The target is an ArsC family reductase from Gluconobacter.

Target sequence: MTATLTIYGIASCDTMRKARAWLADHAISVTFHDYRKDGLERSRLEDWVGRLGWEKLLNRSGTTFRRLAPEVRDNIDEERAVALMLEHPAMIRRPVLEGPDVLLVGFRPDDYAATLAGFSDPERAP

Starting binder sequence: SPEQKALDKARKNLADDLLDQFDHYKKSGNTKQFEKDFRTVVKEYVKPSPERDRIIEKYIKRLVKLRGASEEEAFNVIEEGAEELIKLKASQ

A model of the two together, with the target as the first chain:
Amino acid sequence: MTATLTIYGIASCDTMRKARAWLADHAISVTFHDYRKDGLERSRLEDWVGRLGWEKLLNRSGTTFRRLAPEVRDNIDEERAVALMLEHPAMIRRPVLEGPDVLLVGFRPDDYAATLAGFSDPERAP
Amino acid sequence: SPEQKALDKARKNLADDLLDQFDHYKKSGNTKQFEKDFRTVVKEYVKPSPERDRIIEKYIKRLVKLRGASEEEAFNVIEEGAEELIKLKASQ
Repeated sequence: MTATLTIYGIASCDTMRKARAWLADHAISVTFHDYRKDGLERSRLEDWVGRLGWEKLLNRSGTTFRRLAPEVRDNIDEERAVALMLEHPAMIRRPVLEGPDVLLVGFRPDDYAATLAGFSDPERAP
Repeated sequence: SPEQKALDKARKNLADDLLDQFDHYKKSGNTKQFEKDFRTVVKEYVKPSPERDRIIEKYIKRLVKLRGASEEEAFNVIEEGAEELIKLKASQ
């Protein structure tokens, strides 16, 4: 294994728990980055947004987003989405799984299985 | 002041995190998991104390009763709780 996978998010999230359990069950090593505790660099968020589009990263279904002023909610572009997510990390959809040729948002077992087939560590197999 | 600005940011962040947990709870209906996650979130902001734990349990109880209530009513309770908890944080 030559490259590190990092899973970004907040530990107390149900989807984070499911994703981390799936990775453990499949013997895939991952570093956890809790961005509430350790922060998230603007440049990293900008990279994710550029690769995925802000619509995939910005969680617009939660109460925090829905309570923004209408003029803010109705006029979102890439720059504003980055600013919102930096100001309100709870609006960043999670988990974000990052590694060499890997950038996934949210947890879908089929997506993880398709993308991570080559990442299993035989020495840690169940 | 820098101190008050930091506390205001912490209060806002705490409220956002608790709102996110409640949003998930509304969809999942899993009361035990919500209680656990609520406690975990608060413990990241406020040091251990009997007062912290009393406040946590007070707001958990109120929010569990509000699962079916309006979004505004739940929001107001969470803002109230975040304010009370950050006041405690400031006194520690």

Every structure and every effect on binding described here is a computer prediction, not a measurement.

## Variant 1

Q: In the starting binder, Asp16 hydrogen-bonds to target His88, Asp20 forms a salt bridge with target Arg94, and Glu44 pairs with target Arg36 beside Lys37 and Asp34. What follows from tryptophan in place of both Asp16 and Glu44, with glycine in place of Asp20?

A: Predicted affinity decreases sharply, and no reliable pose emerges. Removing these acids probably costs their polar pairings, and glycine may also loosen the first helix.

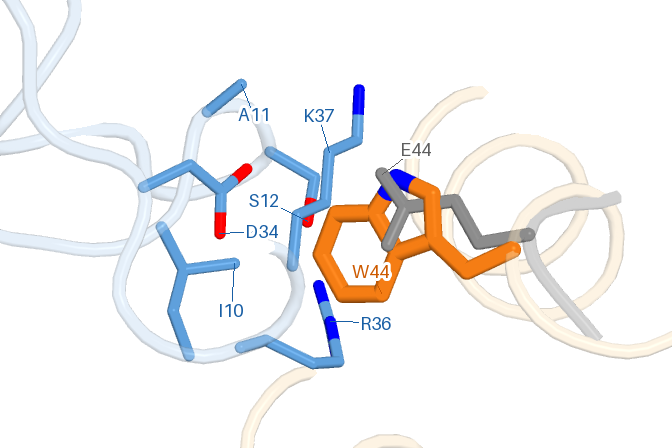
Tryptophan in place of binder Glu44, overlaid on the starting pose near target Asp34, Arg36 and Lys37, with the old side chain gray, the new one orange and target residues blue. These views use one predicted model apiece and draw its polar contacts as dashes; the description keeps to bonds found in a majority of the models.

## Variant 2

Q: Binder Asp17 forms a salt bridge with target Arg36, while binder Lys43 has no steady target contact. What about tyrosine in place of Asp17 and glutamate in place of Lys43?

A: The modelled interface improves, making this the parent, the best design so far and the base for further substitutions. Tyr17 lies against target Ile10, Arg36, Pro89 and Ala90, while Glu43 stays clear. Covering this largely nonpolar patch is the likely benefit, though the substitutions are not tested separately.

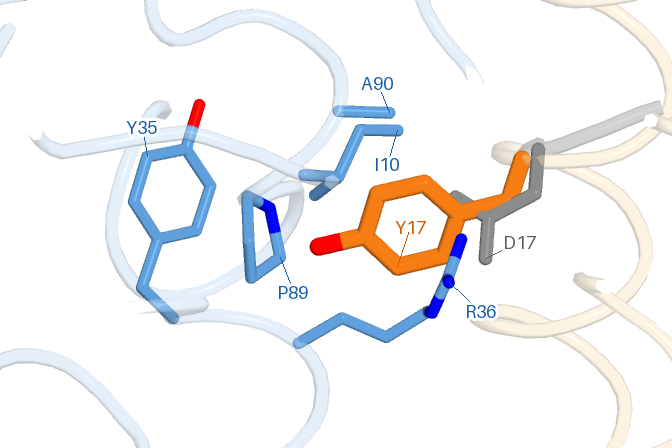
Tyrosine in place of binder Asp17, with target Ile10, Arg36, Pro89 and Ala90.

## Variant 3

Q: Binder Tyr17 covers that patch, and binder Tyr45 rests on target Arg36. How does the design fare with glutamine in place of Tyr17 and histidine in place of Tyr45?

A: It ranks far lower and has no dependable pose. Glutamine probably cannot replace the ring's broad surface, although His45 may share the blame.

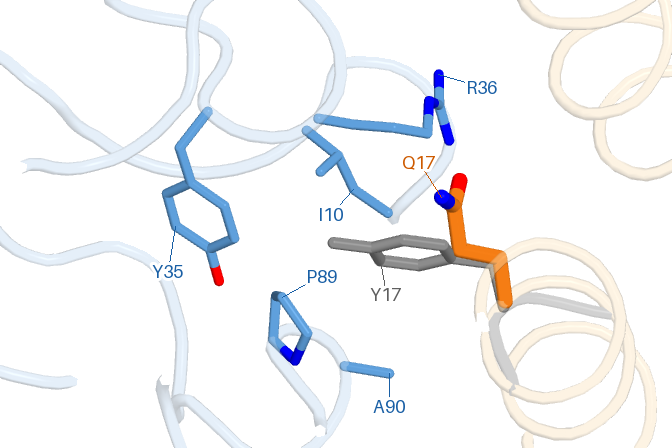
Glutamine in place of binder Tyr17, overlaid on the parent's pose by target Ile10, Arg36 and Pro89.

## Variant 4

Q: Binder Tyr17 touches target Ile10, Arg36, Pro89 and Ala90. What does tryptophan in place of Tyr17 do alone?

A: Predicted affinity increases greatly, and this becomes the parent. Trp17 keeps those contacts and also reaches target Tyr35, while binder Glu44 shifts its salt bridge from target Lys37 to Arg36. The larger ring system probably fills the site better, burying more nonpolar surface.

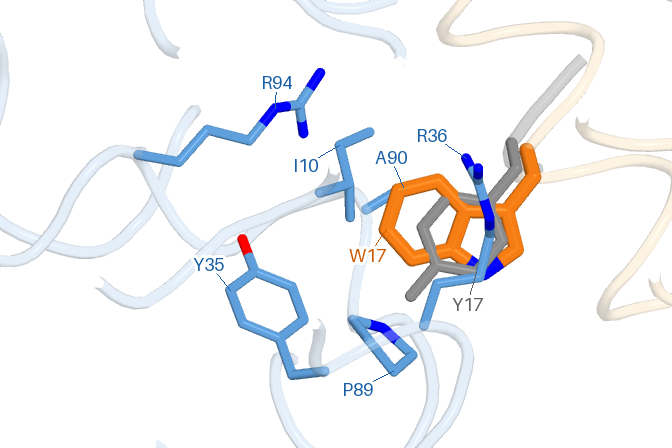
Tryptophan in place of binder Tyr17, with target Ile10, Tyr35, Arg36, Pro89 and Ala90.

## Variant 5

Q: Binder Asn13 grazes target Glu87, and binder Leu19 sits against target Thr63. What happens with arginine in place of Asn13 and tryptophan in place of Leu19?

A: The variant ranks far below the parent, with no trustworthy pose. Tryptophan may be too bulky beside target Thr63, but its effect cannot be separated from the arginine's.

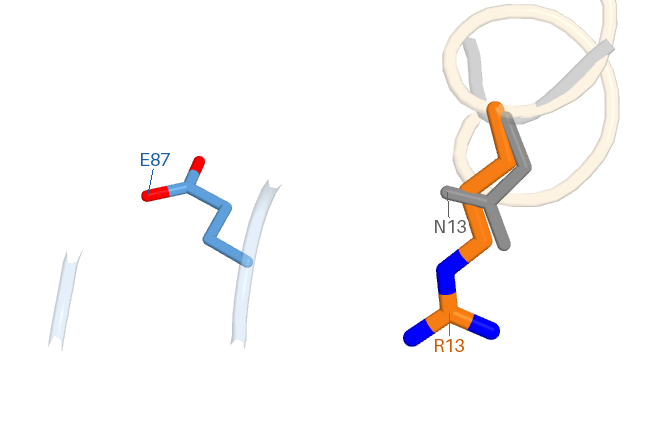
Arginine in place of binder Asn13, overlaid on the parent's pose near target Glu87.

## Variant 6

Q: In the binder, Asn13 brushes target Glu87, Trp17 fills its patch, and Val64 makes no steady target contact. What comes of aspartate in place of both Asn13 and Trp17, with glutamate in place of Val64?

A: The modelled interface deteriorates severely. Both aspartates form salt bridges with target Arg36, and Glu64 stays off the target. The added charge pairs apparently cannot make up for the ring's lost packing.

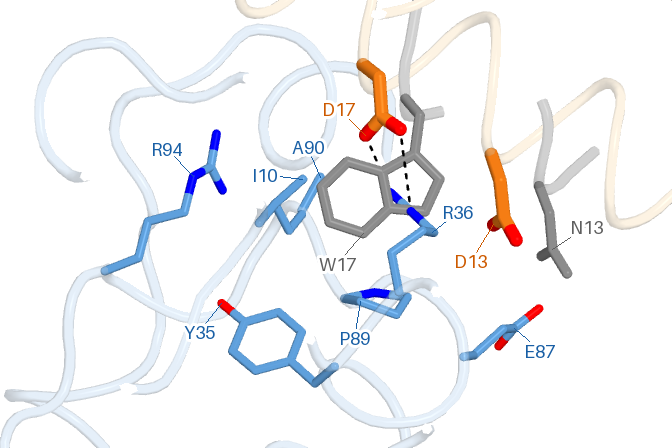
Aspartates in place of binder Trp17 and Asn13, with target Arg36, Glu87 and Pro89.

## Variant 7

Q: Binder Trp17 touches target Ile10, Tyr35, Arg36, Pro89 and Ala90. What if aspartate in place of Trp17 is the only substitution?

A: Predicted affinity decreases steeply. Asp17 keeps only a salt bridge to target Arg36, and binder Glu44 loses its own bridge to that arginine. This substitution is enough for a large loss, suggesting that nonpolar coverage matters more here than charge pairing.

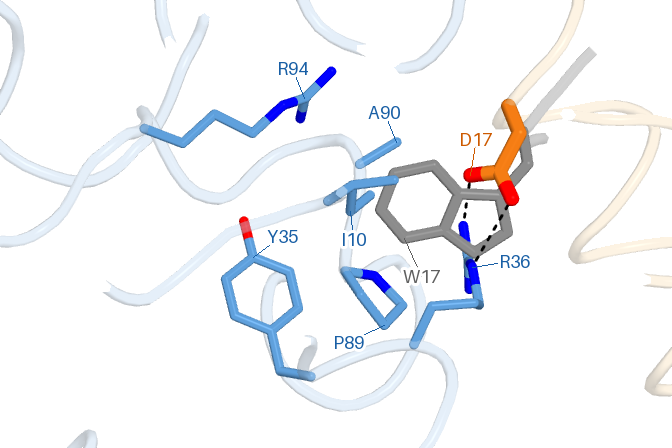
Aspartate in place of binder Trp17, with target Ile10, Tyr35, Arg36, Pro89 and Ala90.

## Variant 8

Q: Binder Gln21 hydrogen-bonds to target Ser12, while binder Gln33 and Phe75 lie against target Arg17 and Arg67, respectively. What is the effect of tyrosine in place of both glutamines and glutamate in place of Phe75?

A: The variant ranks lower. Tyr21 touches target Ile10 and hydrogen-bonds to Ser12 and Arg36, Tyr33 meets target Asp14, and Glu75 touches target Thr63 and Arg67. The bond to the target's Ser12 backbone is gone and binder Lys36 nears the like-charged target Arg17, either of which might offset the gains.

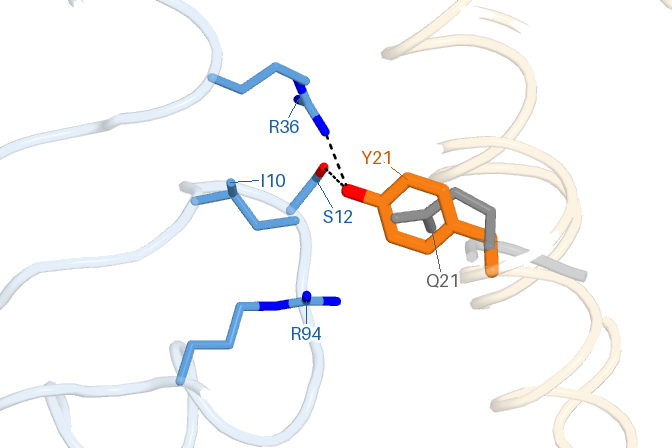
Tyrosine in place of binder Gln21, with target Ile10, Ser12 and Arg36.

## Variant 9

Q: Binder Leu19 touches target Thr63, whereas binder Ala15 and Lys27 have no steady target contacts. What results from methionine in place of Ala15, isoleucine in place of Leu19 and aspartate in place of Lys27?

A: Predicted affinity increases, and all three substitutions pass into the new parent. Ile19 still touches target Thr63, Met15 and Asp27 make no steady contact, and binder Lys12 gains a hydrogen bond to the backbone of target Glu87. These small changes do not reveal which substitution helps.

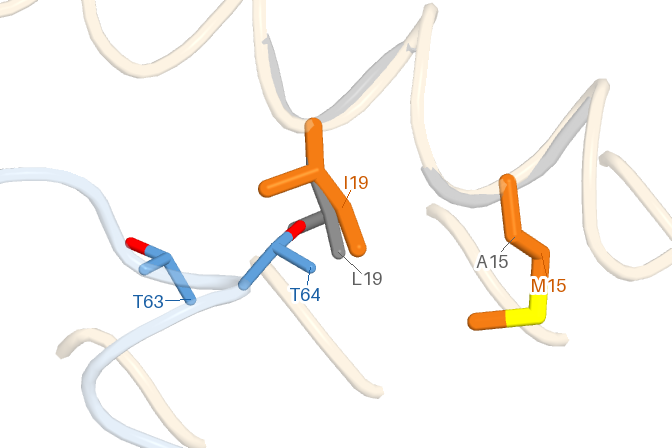
Isoleucine in place of binder Leu19 and methionine in place of Ala15, with target Thr63 and Thr64.

## Variant 10

Q: Binder Trp17 spans the patch around target Pro89, and binder Gln21 hydrogen-bonds to target Ser12. How do valine in place of Trp17 and aspartate in place of Gln21 compare?

A: The modelled interface deteriorates greatly. Val17 reaches only target Arg36, and Asp21 hardly meets target Ser12. Both side chains seem too short, so nonpolar character alone is probably insufficient at position 17.

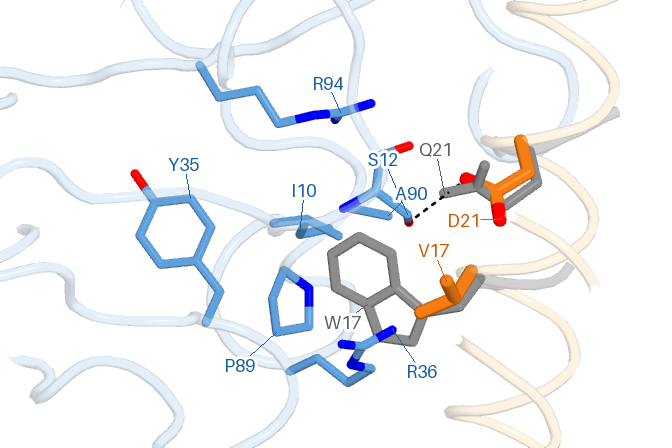
Valine in place of binder Trp17 and aspartate in place of Gln21, with target Ile10, Ser12, Arg36 and Pro89.

## Variant 11

Q: Binder Asn13 makes only glancing contact with target Glu87. What does histidine in place of Asn13 bring?

A: Predicted affinity is essentially unchanged, and the parent is kept. His13 hydrogen-bonds to the backbone of target Glu87 and touches Pro89. However, binder Lys12 loses its bond to that backbone and binder Asp20 leaves target Ala90, so gains and losses may cancel.

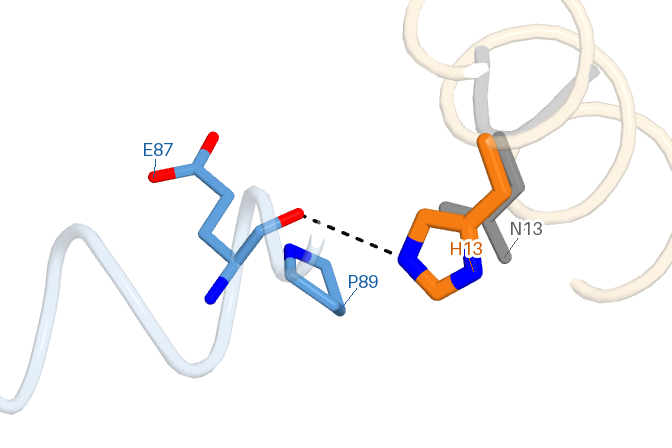
Histidine in place of binder Asn13, with target Glu87 and Pro89.

## Variant 12

Q: Binder Gln33 touches target Arg17, and binder Glu44 pairs with target Arg36 near Lys37 and Asp34. What happens with tyrosine in place of Gln33 and lysine in place of Glu44?

A: The design ranks much lower. Tyr33 still touches target Arg17, but Lys44 has only a hydrogen bond to the backbone of target Arg36. Putting a positive charge beside the target's Arg36 and Lys37 is the likelier cause, though Tyr33 may contribute.

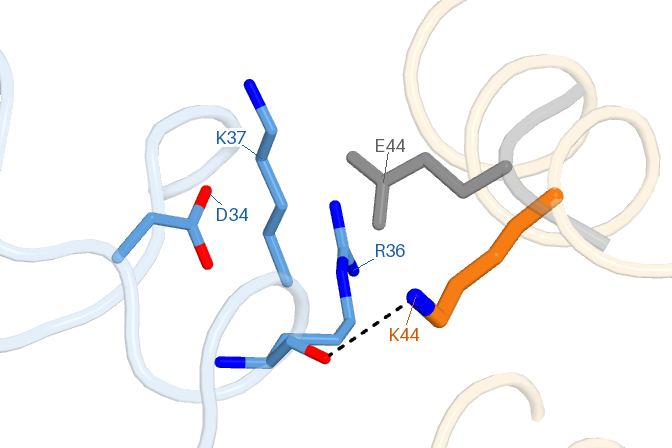
Lysine in place of binder Glu44, with target Asp34, Arg36 and Lys37.

## Variant 13

Q: Binder Asp23 hydrogen-bonds to the side chain and backbone of target Thr63, and binder Phe75 rests on target Arg67. What about leucine in place of each?

A: A large decrease in predicted affinity follows. Both leucines touch target Thr63, but the hydrogen bonds and the contact with target Arg67 are gone. Leucine cannot accept hydrogen bonds through its side chain, so it may leave the threonine's polar groups unsatisfied.

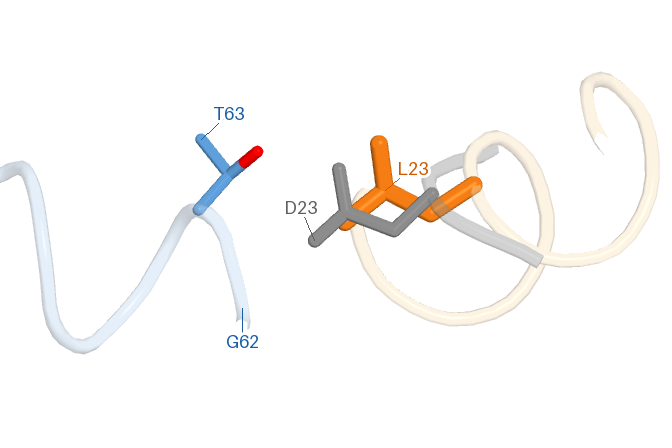
Leucine in place of binder Asp23, with target Gly62 and Thr63.

## Variant 14

Q: Binder Trp17 packs between target Ile10, Arg36 and their neighbours, while binder Ile86 has no steady target contact. What follows from aspartate in place of Trp17 with methionine in place of Ile86?

A: The modelled interface deteriorates sharply. Asp17 engages only target Arg36, and Met86 stays off the target. As in variant 7, the missing ring is the likely cause.

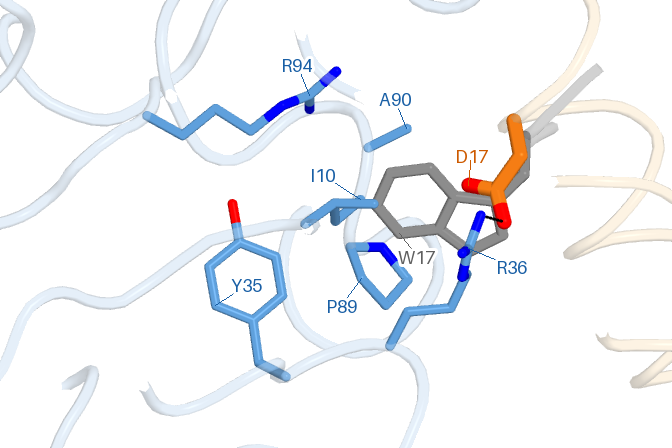
Aspartate in place of binder Trp17, with target Ile10, Tyr35, Arg36 and Pro89.

## Variant 15

Q: Binder His24 hydrogen-bonds to target Asp14, and binder Phe75 touches target Arg67. How does the design respond to tryptophan in place of His24 and tyrosine in place of Phe75?

A: It ranks far lower. Trp24 leaves target Asp14 for Cys13, Thr15 and Arg94, and Tyr75 leaves target Arg67 to hydrogen-bond with Thr63. The original partners may matter more than the new ones, but neither substitution is tested alone.

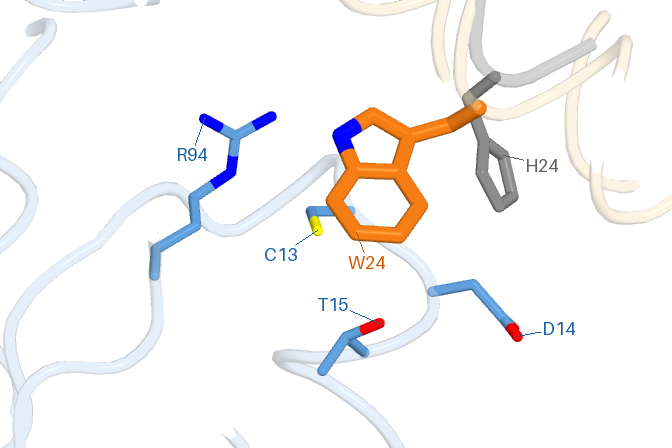
Tryptophan in place of binder His24, with target Cys13, Asp14, Thr15 and Arg94.

## Variant 16

Q: In the binder, Asp20 pairs with target Arg94 and touches Ala90, Asp23 hydrogen-bonds to target Thr63, and Val41 skims target Ser12 and Arg36. What comes of leucine in place of Asp20, threonine in place of Asp23 and alanine in place of Val41?

A: Predicted affinity decreases heavily, and the binder has no reliable placement. Losing both aspartates plausibly removes polar anchors from the first helix, in keeping with variants 1 and 13.

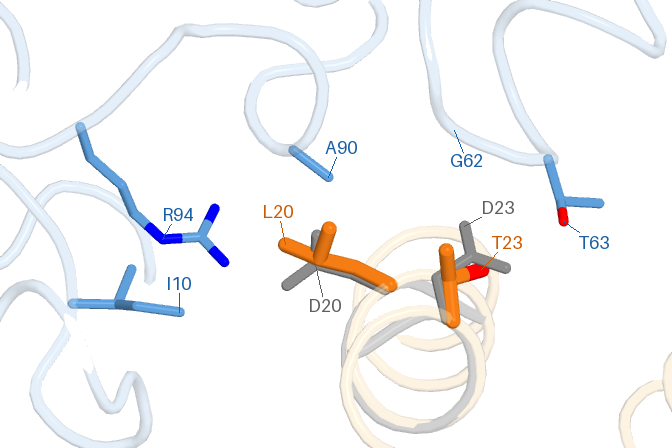
Leucine in place of binder Asp20 and threonine in place of Asp23, overlaid on the parent's pose by target Thr63, Ala90 and Arg94.

## Variant 17

Q: Binder Lys12 hydrogen-bonds to the backbone of target Glu87, binder Trp17 occupies its patch, and binder Ser28 just reaches target Asp14. What is the effect of tyrosine in place of Lys12, methionine in place of Trp17 and lysine in place of Ser28?

A: The variant ranks much lower and yields no credible pose. Flexible methionine is probably a poor substitute for a broad, rigid ring, although the other substitutions may add to the loss.

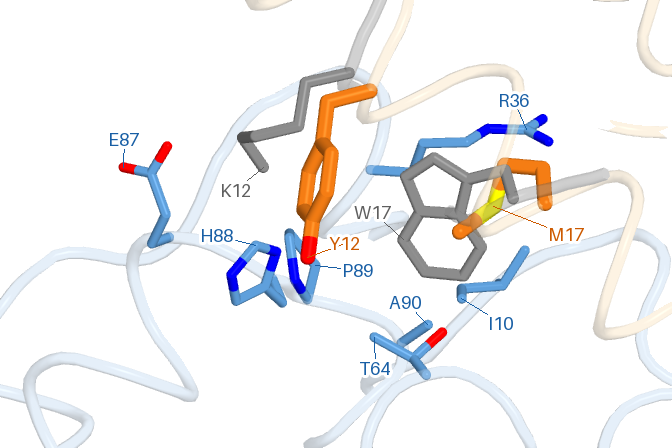
Methionine in place of binder Trp17 and tyrosine in place of Lys12, with target Ile10, Arg36, Glu87 and Pro89.

## What the predictions favor

Variant 9 is the best design overall and ranks far above the start, with a confidently modelled interface. It carries Met15, Trp17, Ile19, Asp27 and Glu43.

Final binder sequence: SPEQKALDKARKNLMDWLIDQFDHYKDSGNTKQFEKDFRTVVEEYVKPSPERDRIIEKYIKRLVKLRGASEEEAFNVIEEGAEELIKLKASQ

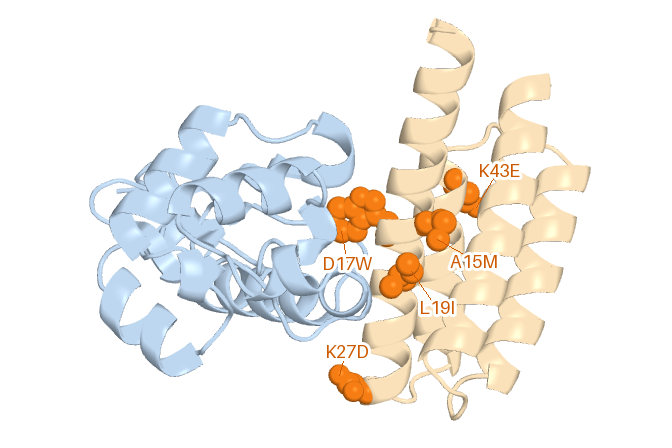
The final complex, with the target pale blue, the binder pale orange and side chains that differ from the start as orange spheres.

Most clearly, the predictions favor a large aromatic residue at binder position 17, tryptophan above tyrosine, against target Ile10, Tyr35, Arg36, Pro89 and Ala90.

Around it they favor polar partners, though this evidence comes from combined substitutions. On the binder's first helix, Asp16 meets target His88, Asp20 meets target Arg94, Gln21 meets target Ser12, Asp23 meets target Thr63, and His24 meets target Asp14. On its second helix, acidic Glu44 faces target Arg36 and Lys37. The best design also keeps a medium-sized nonpolar side chain at position 19 against target Thr63, and Phe75 against target Arg67.

The changes to avoid are smaller or nonaromatic residues at binder position 17 and, less certainly, removal of the acids at 20 and 23, a positive charge at 44, or tryptophan at 19 or 24.